An aspartate with a glutamate right beside it marks this site on the target, a protease inhibitor I42 family protein from Paenibacillus. The acidic pair lies in a loop next to strands bearing valines, threonines and an isoleucine. The binder was an antibody Fv. All structures and binding effects here were computed, and none was tested experimentally.

Target sequence: MNVNLINIETGKSFEITLNENTSTGYSWSYVTDEKGLSLESEYIKKSKTENEALVGRAHEKVFMFKAMNSGTYILTFNYSQPWDQGQKAAETKVYTVKIVKSYIKSCEQS

Starting Fv: VH: EVKLLESGPGLVQPSQTLSLTCTVSGFSLTSYYVSWVRQPPGKGLEWIAAISNKGGPFYNSALKSRLSINRDTSKSQVFLKMNSLQTEDTAIYFCTRGLQLGDFQYWGPGTMVTVSS VL: DIQMTQSPPSLSASLGDKVTITCQASQDIKLQLAWYQQKPGKAPRQLIRYIVPLALGTPSRFSGSGSGRDFSFSISNVASEDIASYYCLQRDSGVTFGAGTKLEIK

Co-folded model of the target and the binder:
Amino acid sequence: MNVNLINIETGKSFEITLNENTSTGYSWSYVTDEKGLSLESEYIKKSKTENEALVGRAHEKVFMFKAMNSGTYILTFNYSQPWDQGQKAAETKVYTVKIVKSYIKSCEQS
Amino acid sequence: EVKLLESGPGLVQPSQTLSLTCTVSGFSLTSYYVSWVRQPPGKGLEWIAAISNKGGPFYNSALKSRLSINRDTSKSQVFLKMNSLQTEDTAIYFCTRGLQLGDFQYWGPGTMVTVSS
Amino acid sequence: DIQMTQSPPSLSASLGDKVTITCQASQDIKLQLAWYQQKPGKAPRQLIRYIVPLALGTPSRFSGSGSGRDFSFSISNVASEDIASYYCLQRDSGVTFGAGTKLEIK
């Protein structure tokens, strides 16, 4: 209940989208257990309704991960000021990522 | 394989300065938090200090005036100094690694420090 | 500073019992609560990381629950290998362990 659950197969990718307002000096960063996830990309989602990045408004930050190895892994996001690593995060989000092997391999079905 | 190993003086006298070293292997100090946790004989656990992956120090507020934590990333070592030792500082001192402040995933075996005249 | 009130200070259980340990924080600590096990003569081991999620290698008979300021840790089907002291930890503001709970088997 207190953490978000993600179920995914090995080799598949998923996205985490987080609200971010860099005009305040805050940004999202993540930490995760070894060997479970690989970061594929990290980008700011372009808004079609407003030019938010130009005026320094809130935007959506996207992290895309690939599921590498079966198991259960913790993925933690912290919203903090990069230059002030000594301060606690203003917000923390925690995901439990449960990775299972794909049922069917790429070779011929027999 | 992740390993942490504490080393220290064993026996020290009151008013002296404690110097502890945590030597790590299997990971880079620039990627993780390393912390010191102590346990007096027969008592509970007490967090002392941490150094972040970026080298930022954190201290237990009750002990902060006596503490200094530093590191040498090229030697894979973290150093703890504690001034003005008292007999109440007698404890096993553990070095531990985690992903953030207060996260203790891997532990060294600990080193006993006895403060006695 | 955040105070953590852990209870009970000790427990005695029979094999197969369910036991529950509680921790109360002096203020809301959000998700920033973990549970540790320490067997006699050994370094502590992380069991639960953020109230509920089990750390790698933690048997499923261990569980955690709670929110805000009030948290519980349970062991179902207690086994002889569970003889240990158990500590809660908060890391929302500073880092504070509970005083610990010693579990013994009758």
């Amino acid at each position: 209940m207190n953490v978000n659950l993600i179920n995914i197969e090995t080799g598949k990718s998923f996205e985490i989208t987080l609200n971010e307002n860099t005009s305040t000096g805050y940004s999202w960063s993540y930490v995760t257990d070894e060997k479970g996830l690989s970061l594929e990309s990290e980008y700011i989602k372009k808004s079609k309704t407003e030019n938010e990045a130009l005026v320094g408004r809130a935007h959506e930050k996207v992290f895309m991960f690939k599921a590498m190895n079966s198991g259960t892994y913790i993925l933690t996001f912290n919203y903090s000021q990069p230059w002030d690593q000594g301060q606690k995060a203003a917000e923390t989000k925690v995901y439990t990522v449960k990775i299972v092997k794909s049922y069917i391999k790429s070779c011929e079905q027999s | 394989e992740v390993k942490l190993l504490e080393s220290g003086p064993g026996l020290v006298q009151p008013s002296q300065t404690l110097s502890l070293t945590c030597t790590v292997s299997g990971f880079s100090l620039t990627s993780y938090y390393v912390s010191w946790v102590r346990q007096p004989p027969g008592k509970g656990l007490e967090w002392i200090a941490a150094i972040s992956n970026k080298g930022g120090p954190f201290y237990n507020s009750a002990l902060k005036s006596r503490l200094s934590i530093n590191r040498d990333t090229s030697k894979s070592q973290v150093f703890l100094k504690m001034n003005s030792l008292q007999t109440e500082d007698t404890a096993i001192y553990f070095c531990t690694r985690g992903l953030q402040l207060g996260d203790f995933q891997y532990w060294g075996p600990g080193t006993m420090v006895t403060v006695s005249s | 500073d955040i105070q953590m009130t852990q209870s009970p200070p000790s427990l005695s259980a029979s094999l197969g019992d369910k036991v529950t340990i509680t921790c109360q924080a002096s203020q809301d600590i959000k998700l920033q609560l973990a549970w540790y096990q320490q067997k006699p003569g050994k370094a502590p081991r992380q069991l639960i990381r953020y109230i509920v999620p089990l750390a790698l290698g933690t048997p499923s008979r261990f569980s955690g629950s709670g929110s805000g300021r009030d948290f519980s840790f349970s062991i179902s089907n207690v086994a002889s290998e569970d003889i240990a002291s158990y500590y809660c930890l908060q890391r929302d503001s500073g880092v504070t362990f509970g005083a610990g709970t010693k579990l013994e088997i009758k």

Numbering runs sequentially along each chain, not by an antibody scheme. The starting Fv was the first lead.

## Design 1: light-chain Lys30Asp

Light-chain Lys30, in CDR-L1, sat near the like charge of target Lys88. With Lys30Asp, the predicted hold on the target loosened sharply. No reliable pose emerged, and the current lead stayed. Charge alone would have favored the swap, so perhaps the long side chain mattered more.

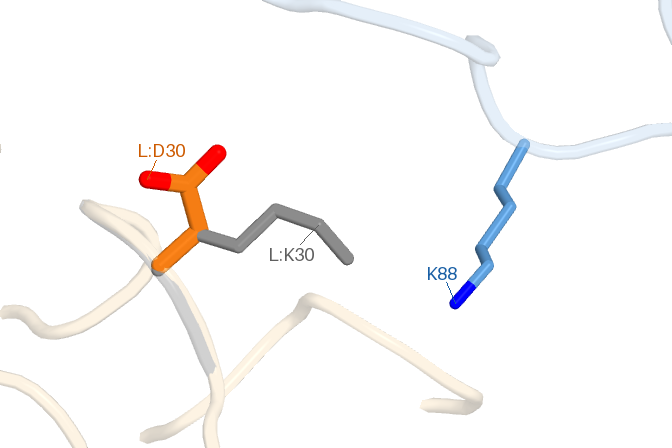
Light-chain Lys30Asp on the lead's pose near target Lys88, with the old side chain gray, the new one orange and target residues blue. Dashes in these pictures mark polar contacts in a single prediction; a bond that most other predictions lack is treated as absent in the text.

## Design 2: light-chain Pro53Leu

Light-chain Pro53, in CDR-L2, rested against target Val3 and Ile74. On the matter of Pro53Leu, predicted binding suffered badly. The complex could not be modelled with confidence, and the mutation was dropped. Leucine's branched shape may have fitted poorly, even among hydrophobic neighbors.

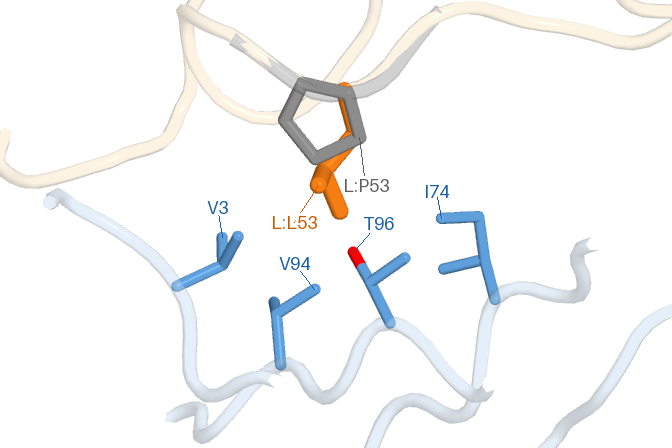
Light-chain Pro53Leu on the lead's pose, with target Val3, Ile74, Val94 and Thr96.

## Design 3: heavy-chain Tyr106His, light-chain Asp92Tyr

Let's talk about Tyr106His with Asp92Tyr. Heavy-chain Tyr106 only grazed target Glu34, while light-chain Asp92 made a salt bridge and a backbone hydrogen bond with target Lys88. The pair hurt predicted binding greatly, gave no dependable pose and was discarded. Losing the salt bridge was a plausible cause, but neither mutation was tried alone.

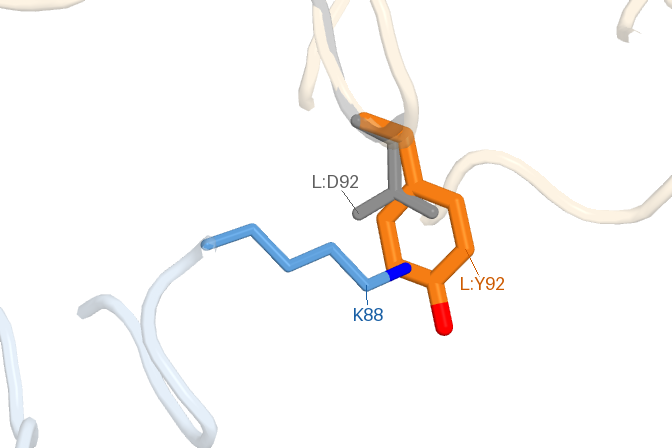
Light-chain Asp92Tyr on the lead's pose, beside target Lys88.

## Design 4: heavy-chain Tyr33Trp

Heavy-chain Tyr33, in CDR-H1, hardly reached target Gln85. With Tyr33Trp, the modelled hold tightened, and this became the current lead. Tryptophan lay against Gln85, its larger ring system probably covering a gap that tyrosine had left.

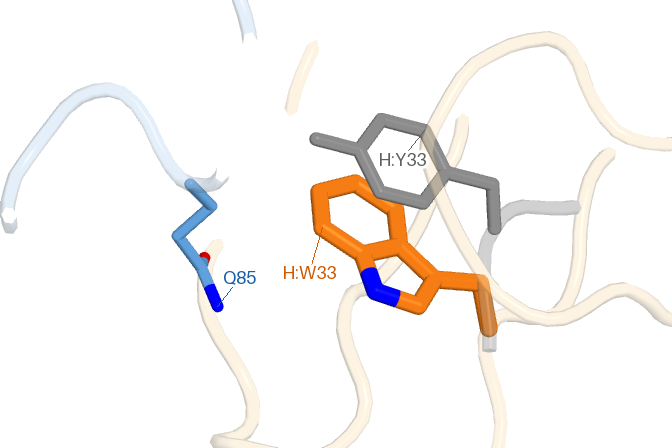
Heavy-chain Tyr33Trp with target Gln85.

## Design 5: light-chain Arg49Ser and Ile51Pro

Light-chain Arg49, a framework residue, formed a salt bridge with target Asp33 and leaned on target Ile74. Light-chain Ile51 contacted target Met1. With these changed to serine and proline, predicted binding suffered severely. No trustworthy pose resulted, and neither was kept. Serine lacks arginine's charge and reach, and proline might have distorted CDR-L2, so either could have been responsible.

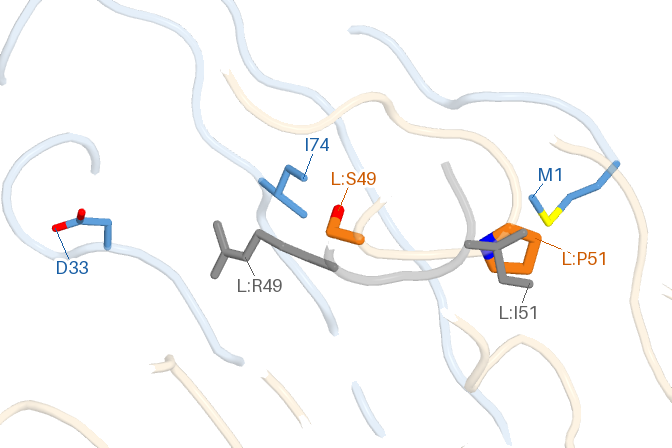
Light-chain Arg49Ser and Ile51Pro, with target Met1, Asp33 and Ile74.

## Design 6: light-chain Lys30Arg and Pro53His

Next came Lys30Arg with Pro53His. In the current lead, light-chain Lys30 brushed target Ala89 and Ala90, and light-chain Pro53 sat against target Ile74. The pair helped predicted binding, and both were carried forward.

Arg30 hydrogen-bonded to the backbone of target Ala89. His53 contacted target Val3, Ile74, Val94 and Tyr95, and hydrogen-bonded to target Thr96. Heavy-chain Gln100 also picked up target Val31, while heavy-chain Tyr32 lost its hydrogen bond to target Glu34. Arginine offers reach and donors that aspartate lacks, and histidine offers a flat, polar ring unlike leucine. That could explain the contrast with the earlier designs, though the credit could not be divided.

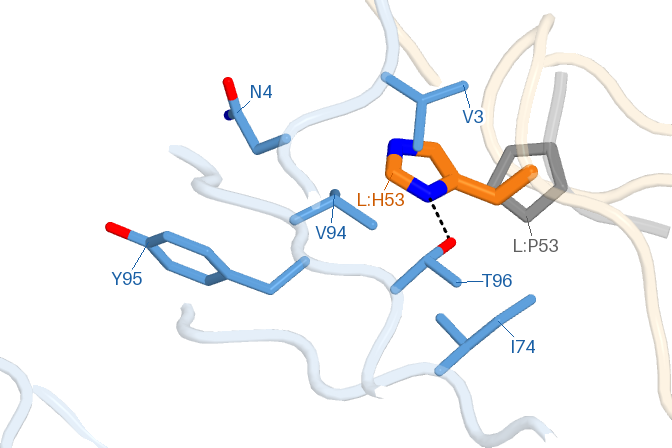
Light-chain Pro53His with target Val3, Asn4, Ile74, Val94, Tyr95 and Thr96.

## Design 7: light-chain Arg49Tyr and Tyr50Lys

Light-chain Arg49 still engaged target Asp33 and Ile74. Its neighbor Tyr50 covered target Ile74, Thr76 and Val94, hydrogen-bonding to Thr76. With Arg49Tyr and Tyr50Lys, the computed hold loosened drastically. The pose was uncertain, and the current lead stood. The pair roughly transposed a positive charge and a ring, probably taking each away from the surface that suited it.

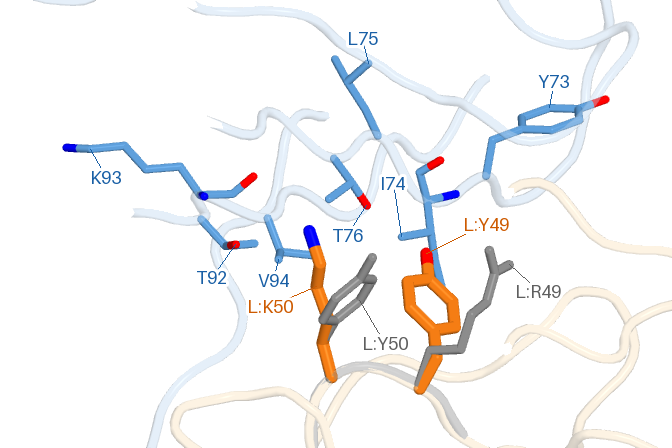
Light-chain Arg49Tyr and Tyr50Lys on the lead's pose, with target residues including Ile74, Thr76, Thr92 and Val94.

## Design 8: heavy-chain Gly56Asn

Heavy-chain Gly56, in CDR-H2, had no consistent target contact. On changing it to asparagine, predicted binding suffered, so glycine stayed. Asn56 just reached target Gln85. Heavy-chain Tyr32 and Leu99 gained contacts with target Asp33, but two salt bridges disappeared: heavy-chain Arg97 to target Glu34, and light-chain Arg49 to target Asp33. Replacing a flexible glycine may have shifted how the Fv sat.

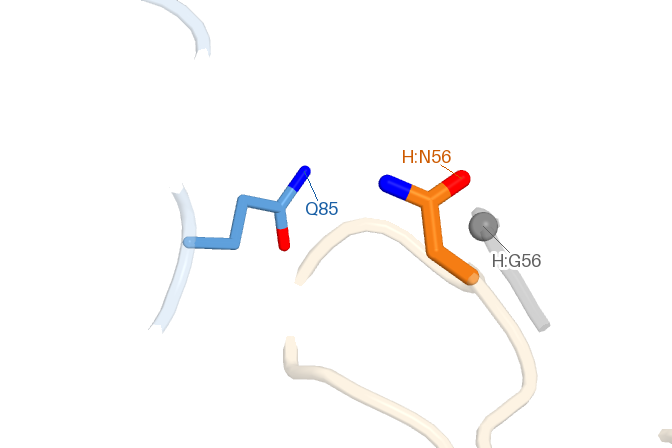
Heavy-chain Gly56Asn near target Gln85.

## Design 9: light-chain Leu31Thr

Let's talk about light-chain Leu31Thr, at a position that nestled against target Met1 and Thr92. It hurt predicted binding heavily and was not kept. Threonine scarcely touched Thr92, both salt bridges to the target's acidic pair vanished, and light-chain Tyr50 lost its hydrogen bond to target Thr76. Heavy-chain Tyr32 gained one to target Asp33. Leucine's nonpolar bulk probably helped seat the wider interface.

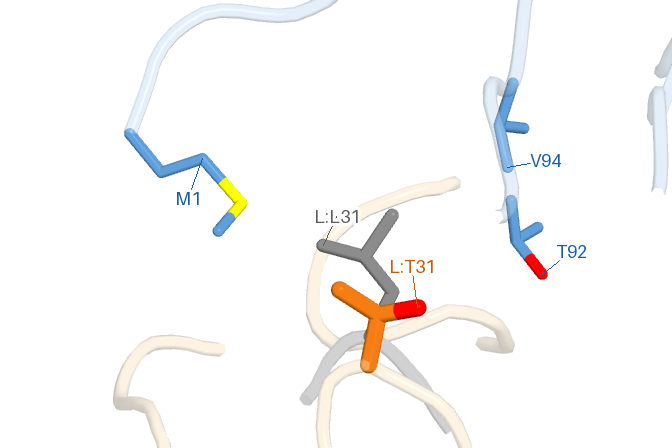
Light-chain Leu31Thr with target Met1, Thr92 and Val94.

## Design 10: light-chain Leu31Pro and Val52Pro

Light-chain Leu31 lay against target Met1 and Thr92, and light-chain Val52 against target Met1 and Val3. With proline at both, the expected hold weakened greatly. No convincing pose was found, and the current lead remained. Lost packing at the target's N-terminus or strained CDR backbones could each have contributed.

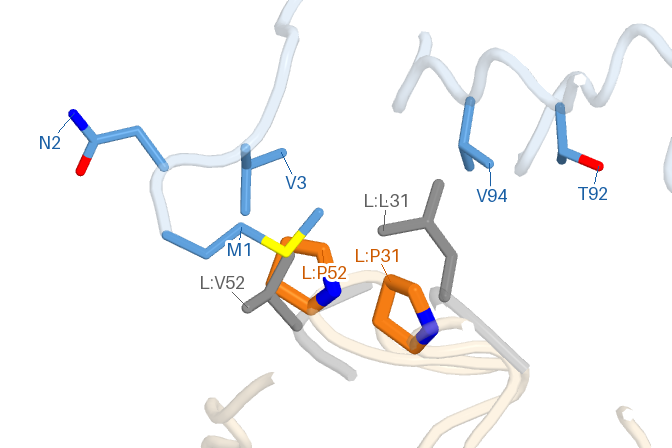
Light-chain Leu31Pro and Val52Pro on the lead's pose, with target Met1, Asn2, Val3, Thr92 and Val94.

## Design 11: heavy-chain Leu99Tyr, light-chain Tyr50Val

Heavy-chain Leu99, in CDR-H3, rested on target Val31 and Thr32, while light-chain Tyr50 spanned target Ile74, Thr76 and Val94. As for Leu99Tyr with Tyr50Val, predicted binding suffered a large drop. The placement was unreliable, and both were discarded. Tyrosine may have crowded the first spot, or valine left the second underfilled.

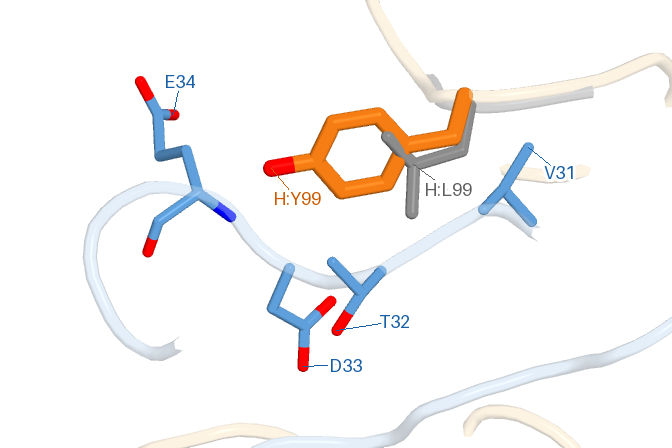
Heavy-chain Leu99Tyr on the lead's pose, with target Val31, Thr32, Asp33 and Glu34.

## Design 12: heavy-chain Leu101Tyr

Consider heavy-chain Leu101Tyr, at a CDR-H3 position with no lasting target contact. It left predicted binding about the same and was not adopted. Tyr101 reached target Gln87, but heavy-chain Leu99 came off target Val31, and light-chain Tyr50 lost its hydrogen bond to target Thr76. The gain and losses may have cancelled.

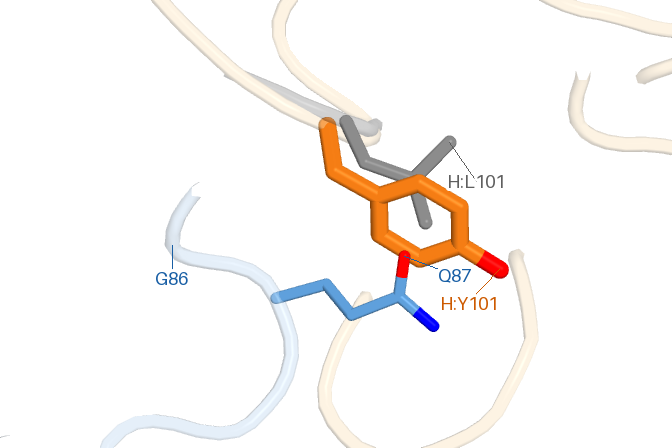
Heavy-chain Leu101Tyr with target Gly86 and Gln87.

## Design 13: heavy-chain Phe58Tyr, light-chain Ala55Ile

Heavy-chain Phe58 lay against target Gln85, and light-chain Ala55 skimmed target Ile74. With Phe58Tyr and Ala55Ile, the modelled hold loosened a great deal. No pose was credible, and neither mutation survived. Both added bulk, so crowding was possible, but the contacts did not identify a cause.

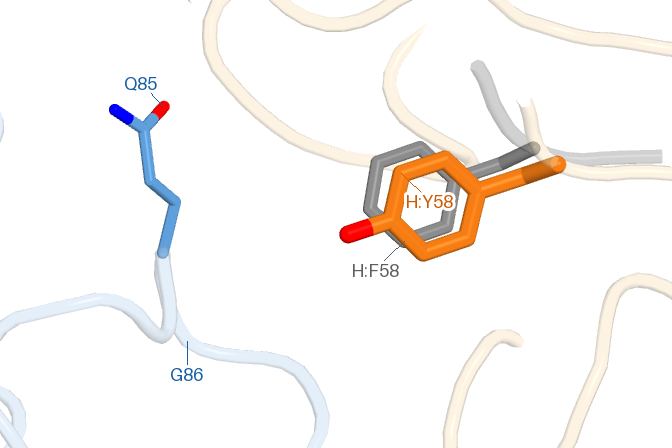
Heavy-chain Phe58Tyr with target Gln85 and Gly86.

## Design 14: light-chain Tyr50Phe

Light-chain Tyr50Phe removed the hydroxyl from the ring that covered target Ile74, Thr76 and Val94 and hydrogen-bonded to Thr76. Predicted binding was essentially unaffected, and the current lead kept tyrosine. Phenylalanine retained the packing without the hydrogen bond, while light-chain Arg30 gained a bond to the backbone of target Ala90. The ring seemed to matter more than the hydroxyl, consistent with the poor showing of the pairs containing lysine or valine here.

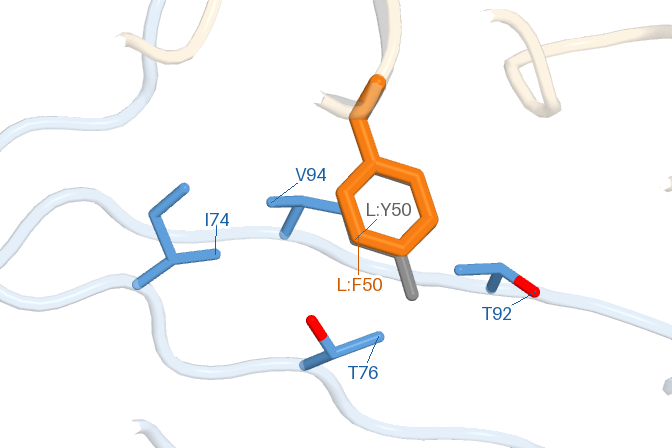
Light-chain Tyr50Phe with target Ile74, Thr76, Thr92 and Val94.

## Design 15: light-chain Gln32Phe

Let's talk about light-chain Gln32Phe. The glutamine had hydrogen-bonded to target Thr92 at the start, but hardly touched it in the current lead. The mutation helped predicted binding and was kept.

Phe32 settled against Thr92, whose methyl group can suit an aromatic face. Three heavy-chain hydrogen bonds appeared: Tyr32 to target Glu34, Lys54 to the backbone of target Pro82, and Gln100 to target Asn78. Light-chain His53 gave up target Val3 and Tyr95. The benefit probably combined local packing with a small resettling of the Fv.

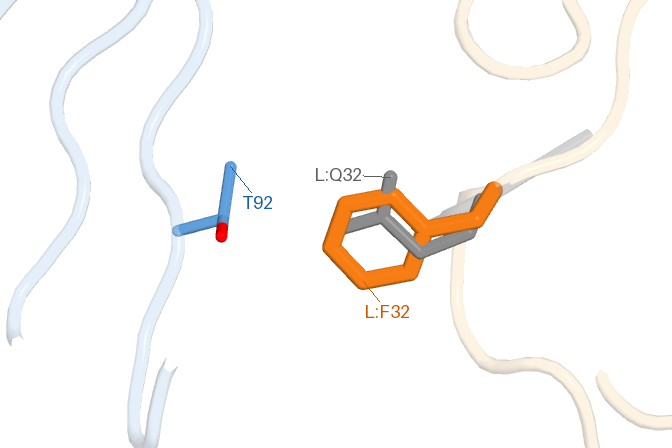
Light-chain Gln32Phe with target Thr92.

## What this target wants

The best design overall carried heavy-chain Tyr33Trp and light-chain Lys30Arg, Gln32Phe and Pro53His. Its interface was confidently modelled, and its predicted binding was far better than the starting Fv's.

Final Fv: VH: EVKLLESGPGLVQPSQTLSLTCTVSGFSLTSYWVSWVRQPPGKGLEWIAAISNKGGPFYNSALKSRLSINRDTSKSQVFLKMNSLQTEDTAIYFCTRGLQLGDFQYWGPGTMVTVSS VL: DIQMTQSPPSLSASLGDKVTITCQASQDIRLFLAWYQQKPGKAPRQLIRYIVHLALGTPSRFSGSGSGRDFSFSISNVASEDIASYYCLQRDSGVTFGAGTKLEIK

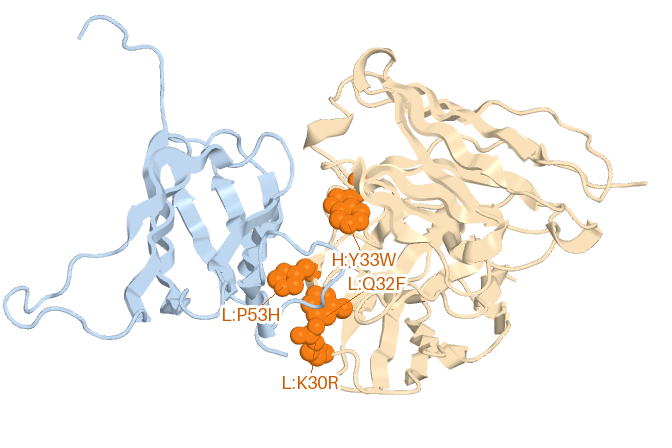
The final complex, with the target pale blue, the binder pale orange and the side chains that differ from the start as orange spheres.

The predictions favored an aromatic ring at light-chain 50 over target Ile74, Thr76 and Val94, with the hydroxyl optional. Around target Thr92 they favored nonpolar bulk, from light-chain Leu31 and Phe32. Light-chain His53 and Arg30, favored as a pair, supplied hydrogen bonds to target Thr96 and the Ala89 backbone. Target Gln85 suited the broad ring of heavy-chain Trp33, with Phe58 alongside, and heavy-chain Leu99 covered target Val31 and Thr32.

Every lead also kept three charge pairs: light-chain Arg49 with target Asp33, heavy-chain Arg97 with target Glu34, and light-chain Asp92 with target Lys88. None was probed by a single mutation, but designs that lost them fared worse in the models.

The predictions argued against aspartate at light-chain 30, threonine at light-chain 31, leucine at light-chain 53 and asparagine at heavy-chain 56. Less directly, they disfavored new prolines in CDR-L1 and CDR-L2. The models favored filling out weak contacts while leaving the salt bridges and existing packing largely intact.